Minibinder design against a LAGLIDADG homing endonuclease

The target is a LAGLIDADG homing endonuclease domain-containing protein from Pezizomycotina.

Target sequence: MNNLQFLTENRIDQFNLLLYTIEHNIKKWENLPESTSNYSTIDINDPSGFLNISFFKNWFVGFVCAEGSFFALANDEFMFSISQSNNKYLMQAIHLMFKPSRGIYFNEKTKSSLVRMSSIADIQKVINFFSFDDNYPLLGYKKEQYLAWLREMRKSKRYENLMYP

Starting binder, 75 residues: GDEEAAEERERFQSVLAYFFGYFLEGIANGDDEERLREMLREAEEEIRRLFPNSSEADEVLEQIRFLFEILFRLS

All structures and effects of mutations described here come from computational prediction, not from measurement.

1. The Val15→Leu + Tyr18→Arg mutant is predicted to bind worse than the starting design. In the binder's first helix, Val15 rests on target Tyr136, while Tyr18 lies against target Val61, Tyr136 and Leu139 and hydrogen-bonds to the backbone of Pro137. The mutant cannot be placed reliably, so its contacts are unknown. Putting a charge on this largely nonpolar patch is a plausible cost.

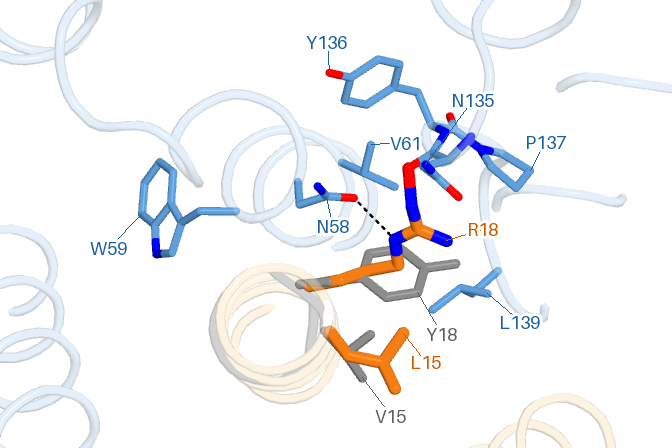
Val15→Leu + Tyr18→Arg near target Val61, Tyr136, Pro137 and Leu139, with old side chains gray, new ones orange and target residues blue. Only one of the repeated predictions is pictured each time, with dashes for its possible hydrogen bonds; the discussion ignores those that don't recur across predictions.

2. Versus the running best, Glu10→Gln + Ala17→Gln is expected to be the weaker binder. Binder Glu10 touches target Ser54, and Ala17 sits against target Phe55 and Trp59. Again no dependable complex emerges. Glutamine may be too long and polar for alanine's place, though the two mutations are not separated.

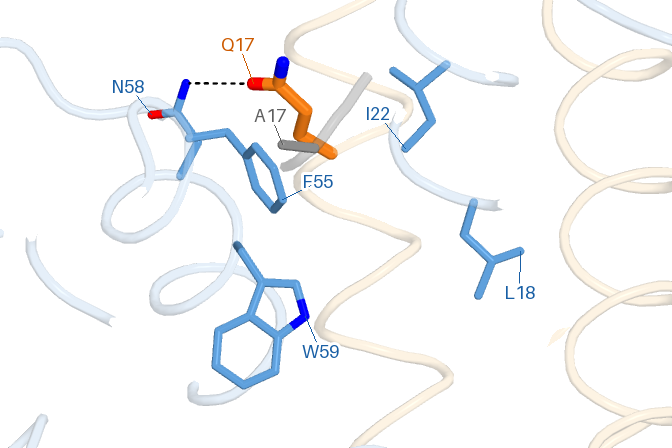
Ala17→Gln near target Phe55 and Trp59.

3. Glu10→Thr + Glu25→Ile is likely a setback. The shorter Thr10 only grazes target Ser54. Ile25 keeps the glutamate's contact with target Ala66 and adds Cys65, but neighboring binder Leu24 leaves target Gln14. The added nonpolar contact apparently does not cover the losses.

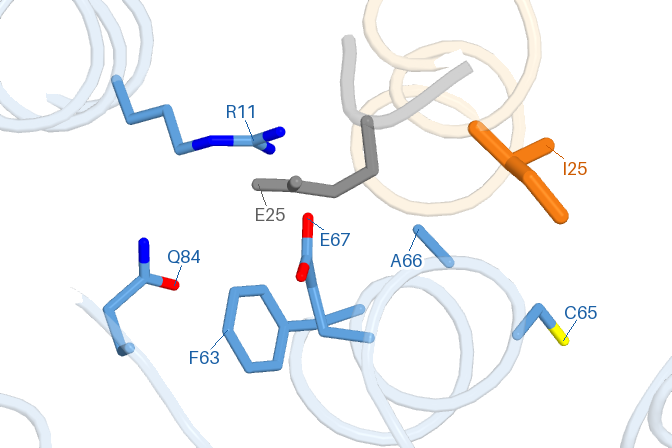
Glu25→Ile near target Cys65 and Ala66.

4. Tyr18→Arg + Ile27→Ala is predicted to weaken the interaction. Arg18 still reaches target Val61 and Leu139 and hydrogen-bonds to Asn58 and the Asn135 backbone, but gives up Tyr136 and the bond to Pro137. Ala27 loses the isoleucine's faint touch on target Thr8. Binder Ser14 gains a hydrogen bond to target Asn58, while binder Glu10 and Val15 lose their contacts. The new polar bonds seem a poor substitute for the ring's fit.

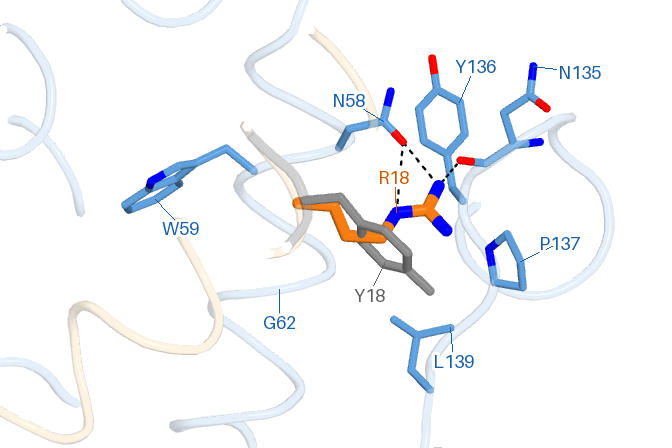
Tyr18→Arg near target Asn58, Asn135, Tyr136, Pro137 and Leu139.

5. With Glu25→Gln + Ile70→Phe, modelled association is on par with the running best. Gln25 touches target Ala66 as the glutamate does. In the binder's third helix, Phe70 keeps isoleucine's contacts with target Trp29 and Leu32 and also reaches Leu17. The larger ring appears tolerated without clear benefit, and neither mutation is kept.

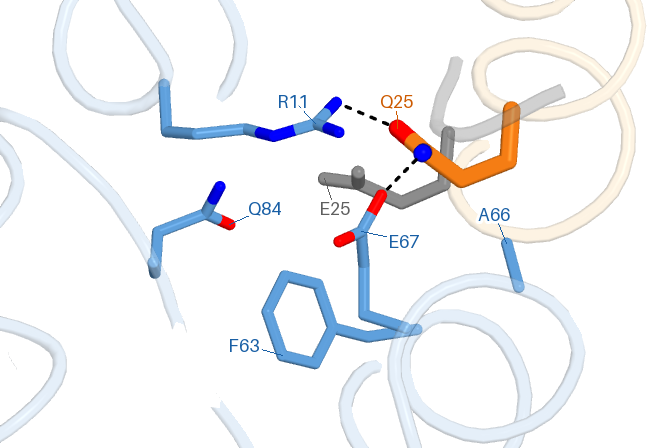
Glu25→Gln near target Ala66 and Glu67.

6. Phe20→Tyr + Leu24→Val is computed to be roughly affinity-neutral. Tyr20 stays on target Leu18 and trades Gln14 for Phe6 and Phe15. Position 24 moves from target Gln14 to Leu4 and Arg11. These conservative swaps seem to exchange comparable packing, and the starting design remains the running best.

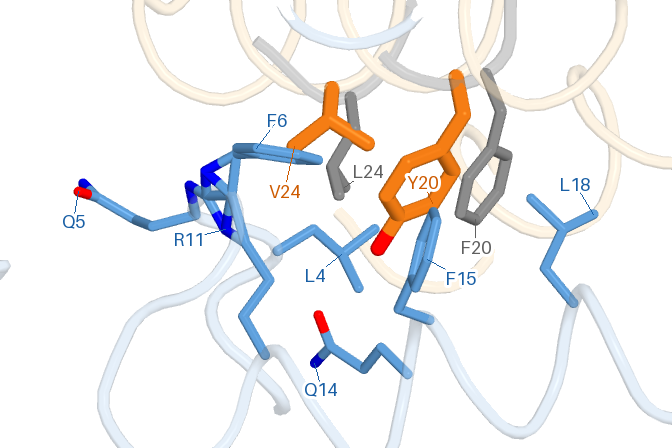
Phe20→Tyr + Leu24→Val near target Leu4, Phe6, Arg11, Gln14, Phe15 and Leu18.

7. The Tyr18→Arg + Ala28→Lys mutant is judged worse in predicted binding. Binder Ala28 only brushes target Thr8 and Arg11, and the mutant has no trustworthy position on the target. Arg18 has now fared worse with three different partners, which points to the loss of the tyrosine without isolating it.

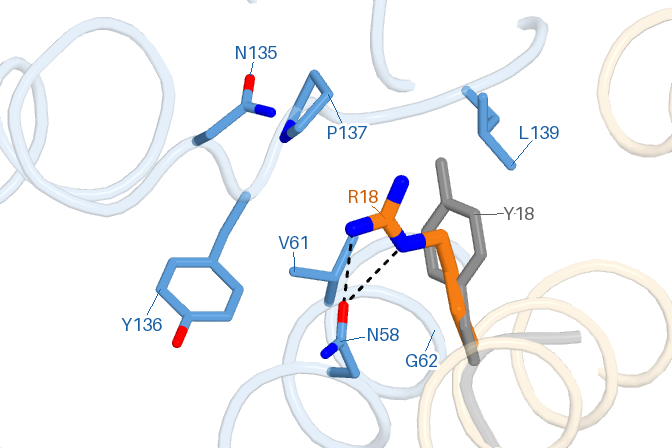
Tyr18→Arg near target Val61, Tyr136, Pro137 and Leu139.

8. Versus the running best, Leu16→Met + Gly21→Ala is predicted to be the stronger binder. Gly21 hardly reaches target Trp59, Gly62 and Phe63, whereas alanine's methyl group nestles against them. Met16 has less contact with target Ile22 than leucine does. Binder Gln63 gains contact with target Lys27, and binder Glu62 loses its salt bridge to that lysine. Filling a small gap with a good helix former is the likeliest benefit, and both mutations carry forward.

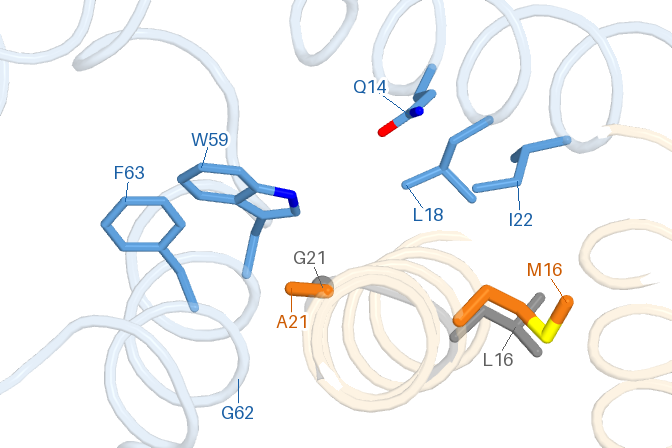
Leu16→Met + Gly21→Ala near target Ile22, Trp59, Gly62 and Phe63.

9. Ala28→Arg + Gln63→His is likely an improvement. Where alanine skims target Thr8, Arg28 forms a salt bridge with target Glu67, despite lying near the positive Arg11. His63 exchanges glutamine's packing on target Lys27 for light contact with Thr21, Asn25, Ile26 and Lys27. Binder Glu62 recovers its salt bridge to target Lys27. Better charge pairing may explain the gain, and this mutant becomes the running best.

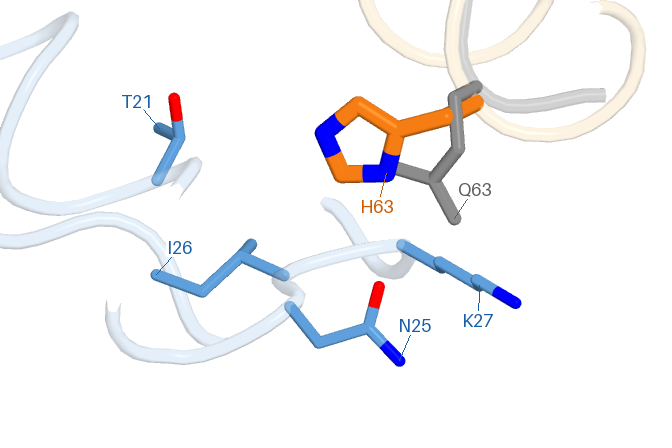
Gln63→His near target Thr21, Asn25, Ile26 and Lys27.

10. Ala21→Leu + Leu71→Met is predicted to weaken the interaction greatly, and no reliable complex is obtained. Binder Leu71 is marginal, just touching target Leu7, whereas Ala21 fits closely against target Trp59, Gly62 and Phe63. Crowding by the branched leucine is the more plausible cause.

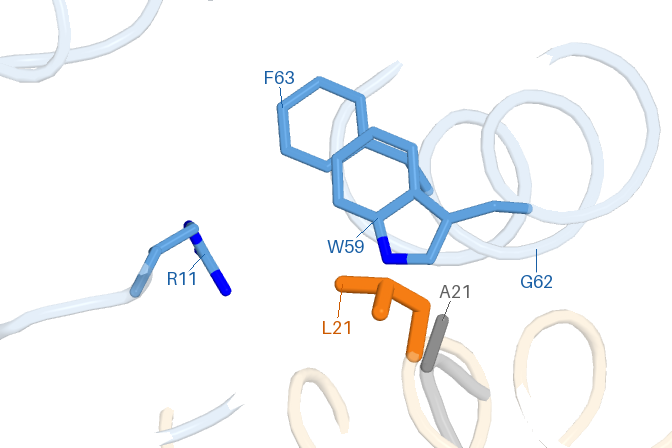
Ala21→Leu near target Trp59, Gly62 and Phe63.

11. With Gln13→Ala + Glu25→Asp, modelled association is disfavored relative to the running best. Position 13 shifts from target Ile22 to Phe55. By now binder Glu25 forms a salt bridge with target Arg11 and touches Phe63, Ala66 and the like-charged Glu67. Asp25 keeps the bridge and the repulsion but loses Phe63, so reduced packing may be the cost.

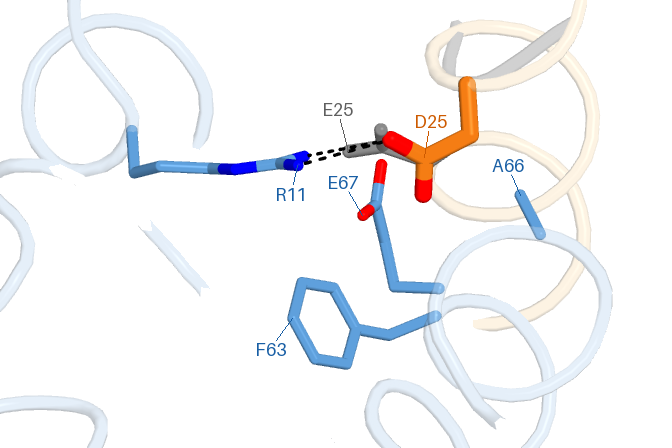
Glu25→Asp near target Arg11, Phe63, Ala66 and Glu67.

12. Ala21→Met + Asn29→Asp is computed to reduce affinity. Met21 keeps alanine's partners and extends to target Arg11, while Asp29 loses asparagine's slight contact with target Ala66 and Glu67. Binder Gln13 moves from target Ile22 to Phe55, binder Glu25 leaves target Phe63, and new contacts form with target Phe15 and Leu18. This rearrangement suggests that methionine displaces the helix, although an acid near target Glu67 could also hurt.

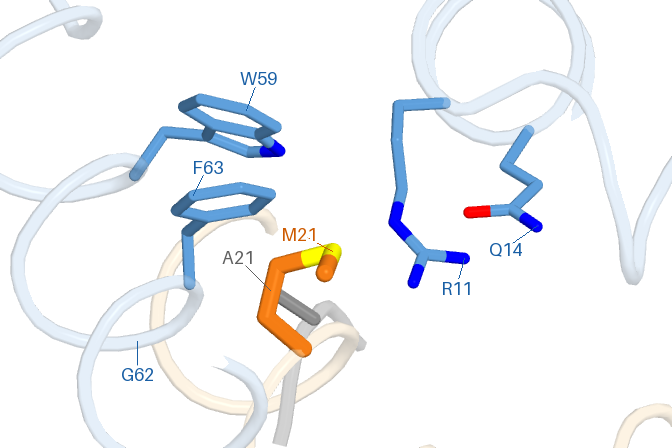
Ala21→Met near target Arg11, Trp59, Gly62 and Phe63.

13. The Glu25→Lys + Glu59→Gln mutant is judged far worse in predicted binding. Lys25 retains only target Ala66, losing the salt bridge and placing a positive charge in the vicinity of target Arg11. Binder Tyr18 also loses packing against target Pro137. Position 59 makes no stable contact before or after, so the charge reversal is the main suspect.

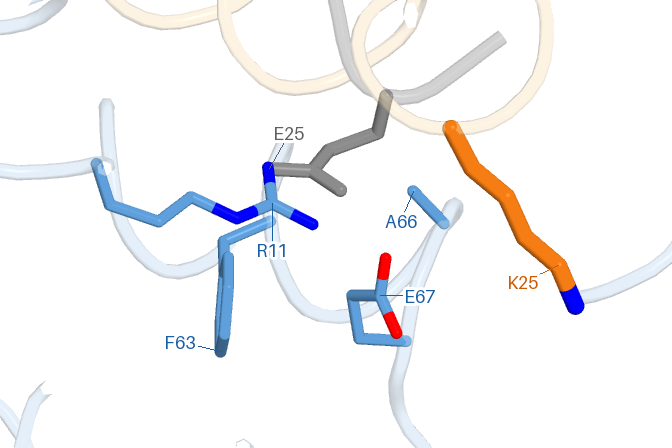
Glu25→Lys near target Arg11, Phe63, Ala66 and Glu67.

14. Versus the running best, Ala21→Tyr + Phe66→Glu is expected to be much the weaker binder. Tyr21 reaches target Arg11 and Ala66 but loses Gly62. Binder Phe66 covers the target loop from Ile26 to Lys28 and adjoining Trp29, whereas Glu66 touches only Lys27. Binder Glu25, Glu62 and Arg73 also lose packing. Overfilling one site and stripping a ring from another could both contribute.

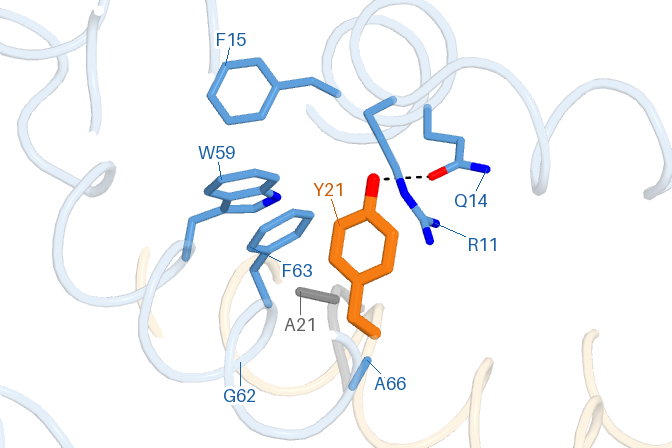
Ala21→Tyr near target Arg11, Trp59, Gly62, Phe63 and Ala66.

15. Ser14→Asn + Glu25→Ser is likely an improvement. Asn14 keeps serine's contacts with target Asn58 and Tyr136, adds Phe55 and hydrogen-bonds to Asn58. Ser25 touches only target Ala66, giving up the Arg11 salt bridge but also the repulsion from Glu67. A small neutral residue may suit a spot between opposite charges, though Asn14 could account for the gain. Both are kept.

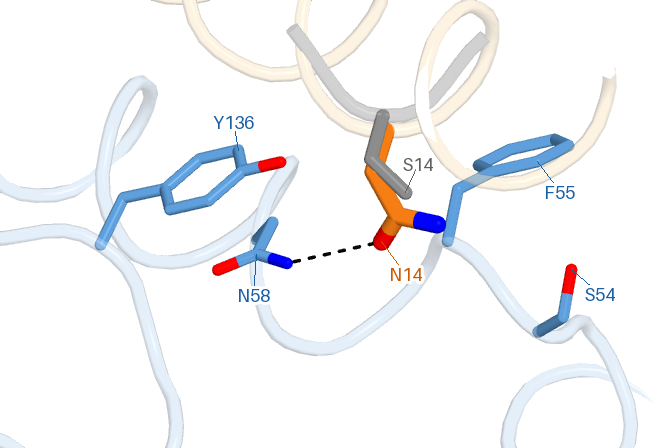
Ser14→Asn near target Phe55, Asn58 and Tyr136.

16. Arg11→Lys + Leu24→Asp is predicted to strengthen the interaction. Binder position 11 only grazes target Tyr136 with either side chain. Asp24 trades leucine's contact with target Gln14 for a salt bridge with target Arg11. This probably supplies the gain, restoring an acidic partner for the arginine without a close approach to target Glu67. The mutant becomes the running best.

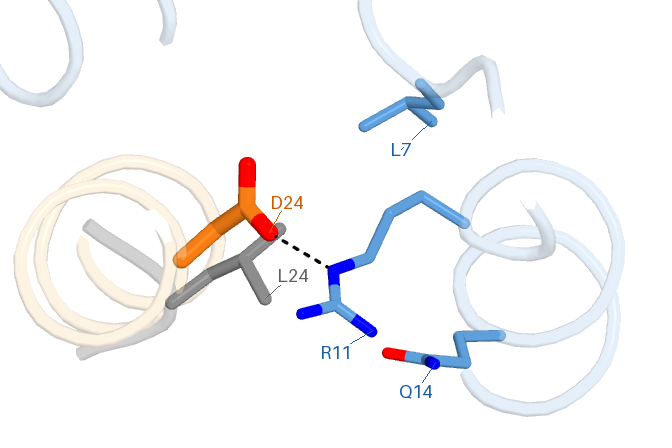
Leu24→Asp near target Arg11 and Gln14.

17. With Tyr22→Asp + Leu74→Thr, modelled association is strongly disfavored. Binder Tyr22 lies on target Cys65 and Leu139, while Asp22 reaches only Gly62. Thr74 loses leucine's slight touch on target Gln14, and binder His63 loses a hydrogen bond to target Asn25. Replacing a ring with a short acid on a nonpolar surface is the likely main cost.

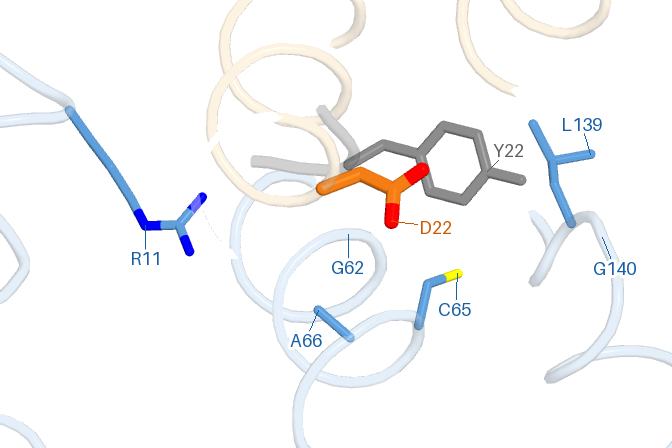
Tyr22→Asp near target Gly62, Cys65 and Leu139.

The best design is mutant 16, predicted to bind far better than the start, in a confidently modelled complex. It carries Arg11→Lys + Ser14→Asn + Leu16→Met + Gly21→Ala + Leu24→Asp + Glu25→Ser + Ala28→Arg + Gln63→His.

Final sequence: GDEEAAEEREKFQNVMAYFFAYFDSGIRNGDDEERLREMLREAEEEIRRLFPNSSEADEVLEHIRFLFEILFRLS

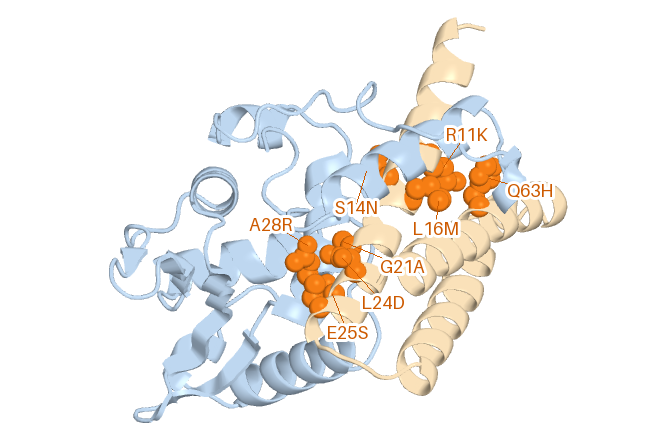
The final complex, with the target pale blue, the binder pale orange and side chains that differ from the start as orange spheres.

The predictions favor a first helix with small residues at its center and aromatic rings alongside, though every mutation was tried as part of a pair. Binder Ala17 and Ala21 fit against the target surface around Trp59. Binder Tyr18 and Tyr22 cover target Val61, Cys65, Tyr136 and Leu139, and an aromatic at position 20 meets target Leu18. On the third helix, Phe66 and a hydrophobic residue at 70 cover the region around target Trp29.

At the edges, the predictions favor matched polar groups: binder Asn14 for target Asn58, Asp24 for target Arg11, Glu59 and Glu62 for target Lys27, and His63 for target Asn25, with a small neutral serine at 25. Binder Arg28 ends up bonded to the target Thr8 backbone rather than Glu67, so its role is less certain. The predictions disfavor residues larger than alanine at binder positions 17 and 21, charges in place of the rings at 18, 22 and 66, and lysine at 25.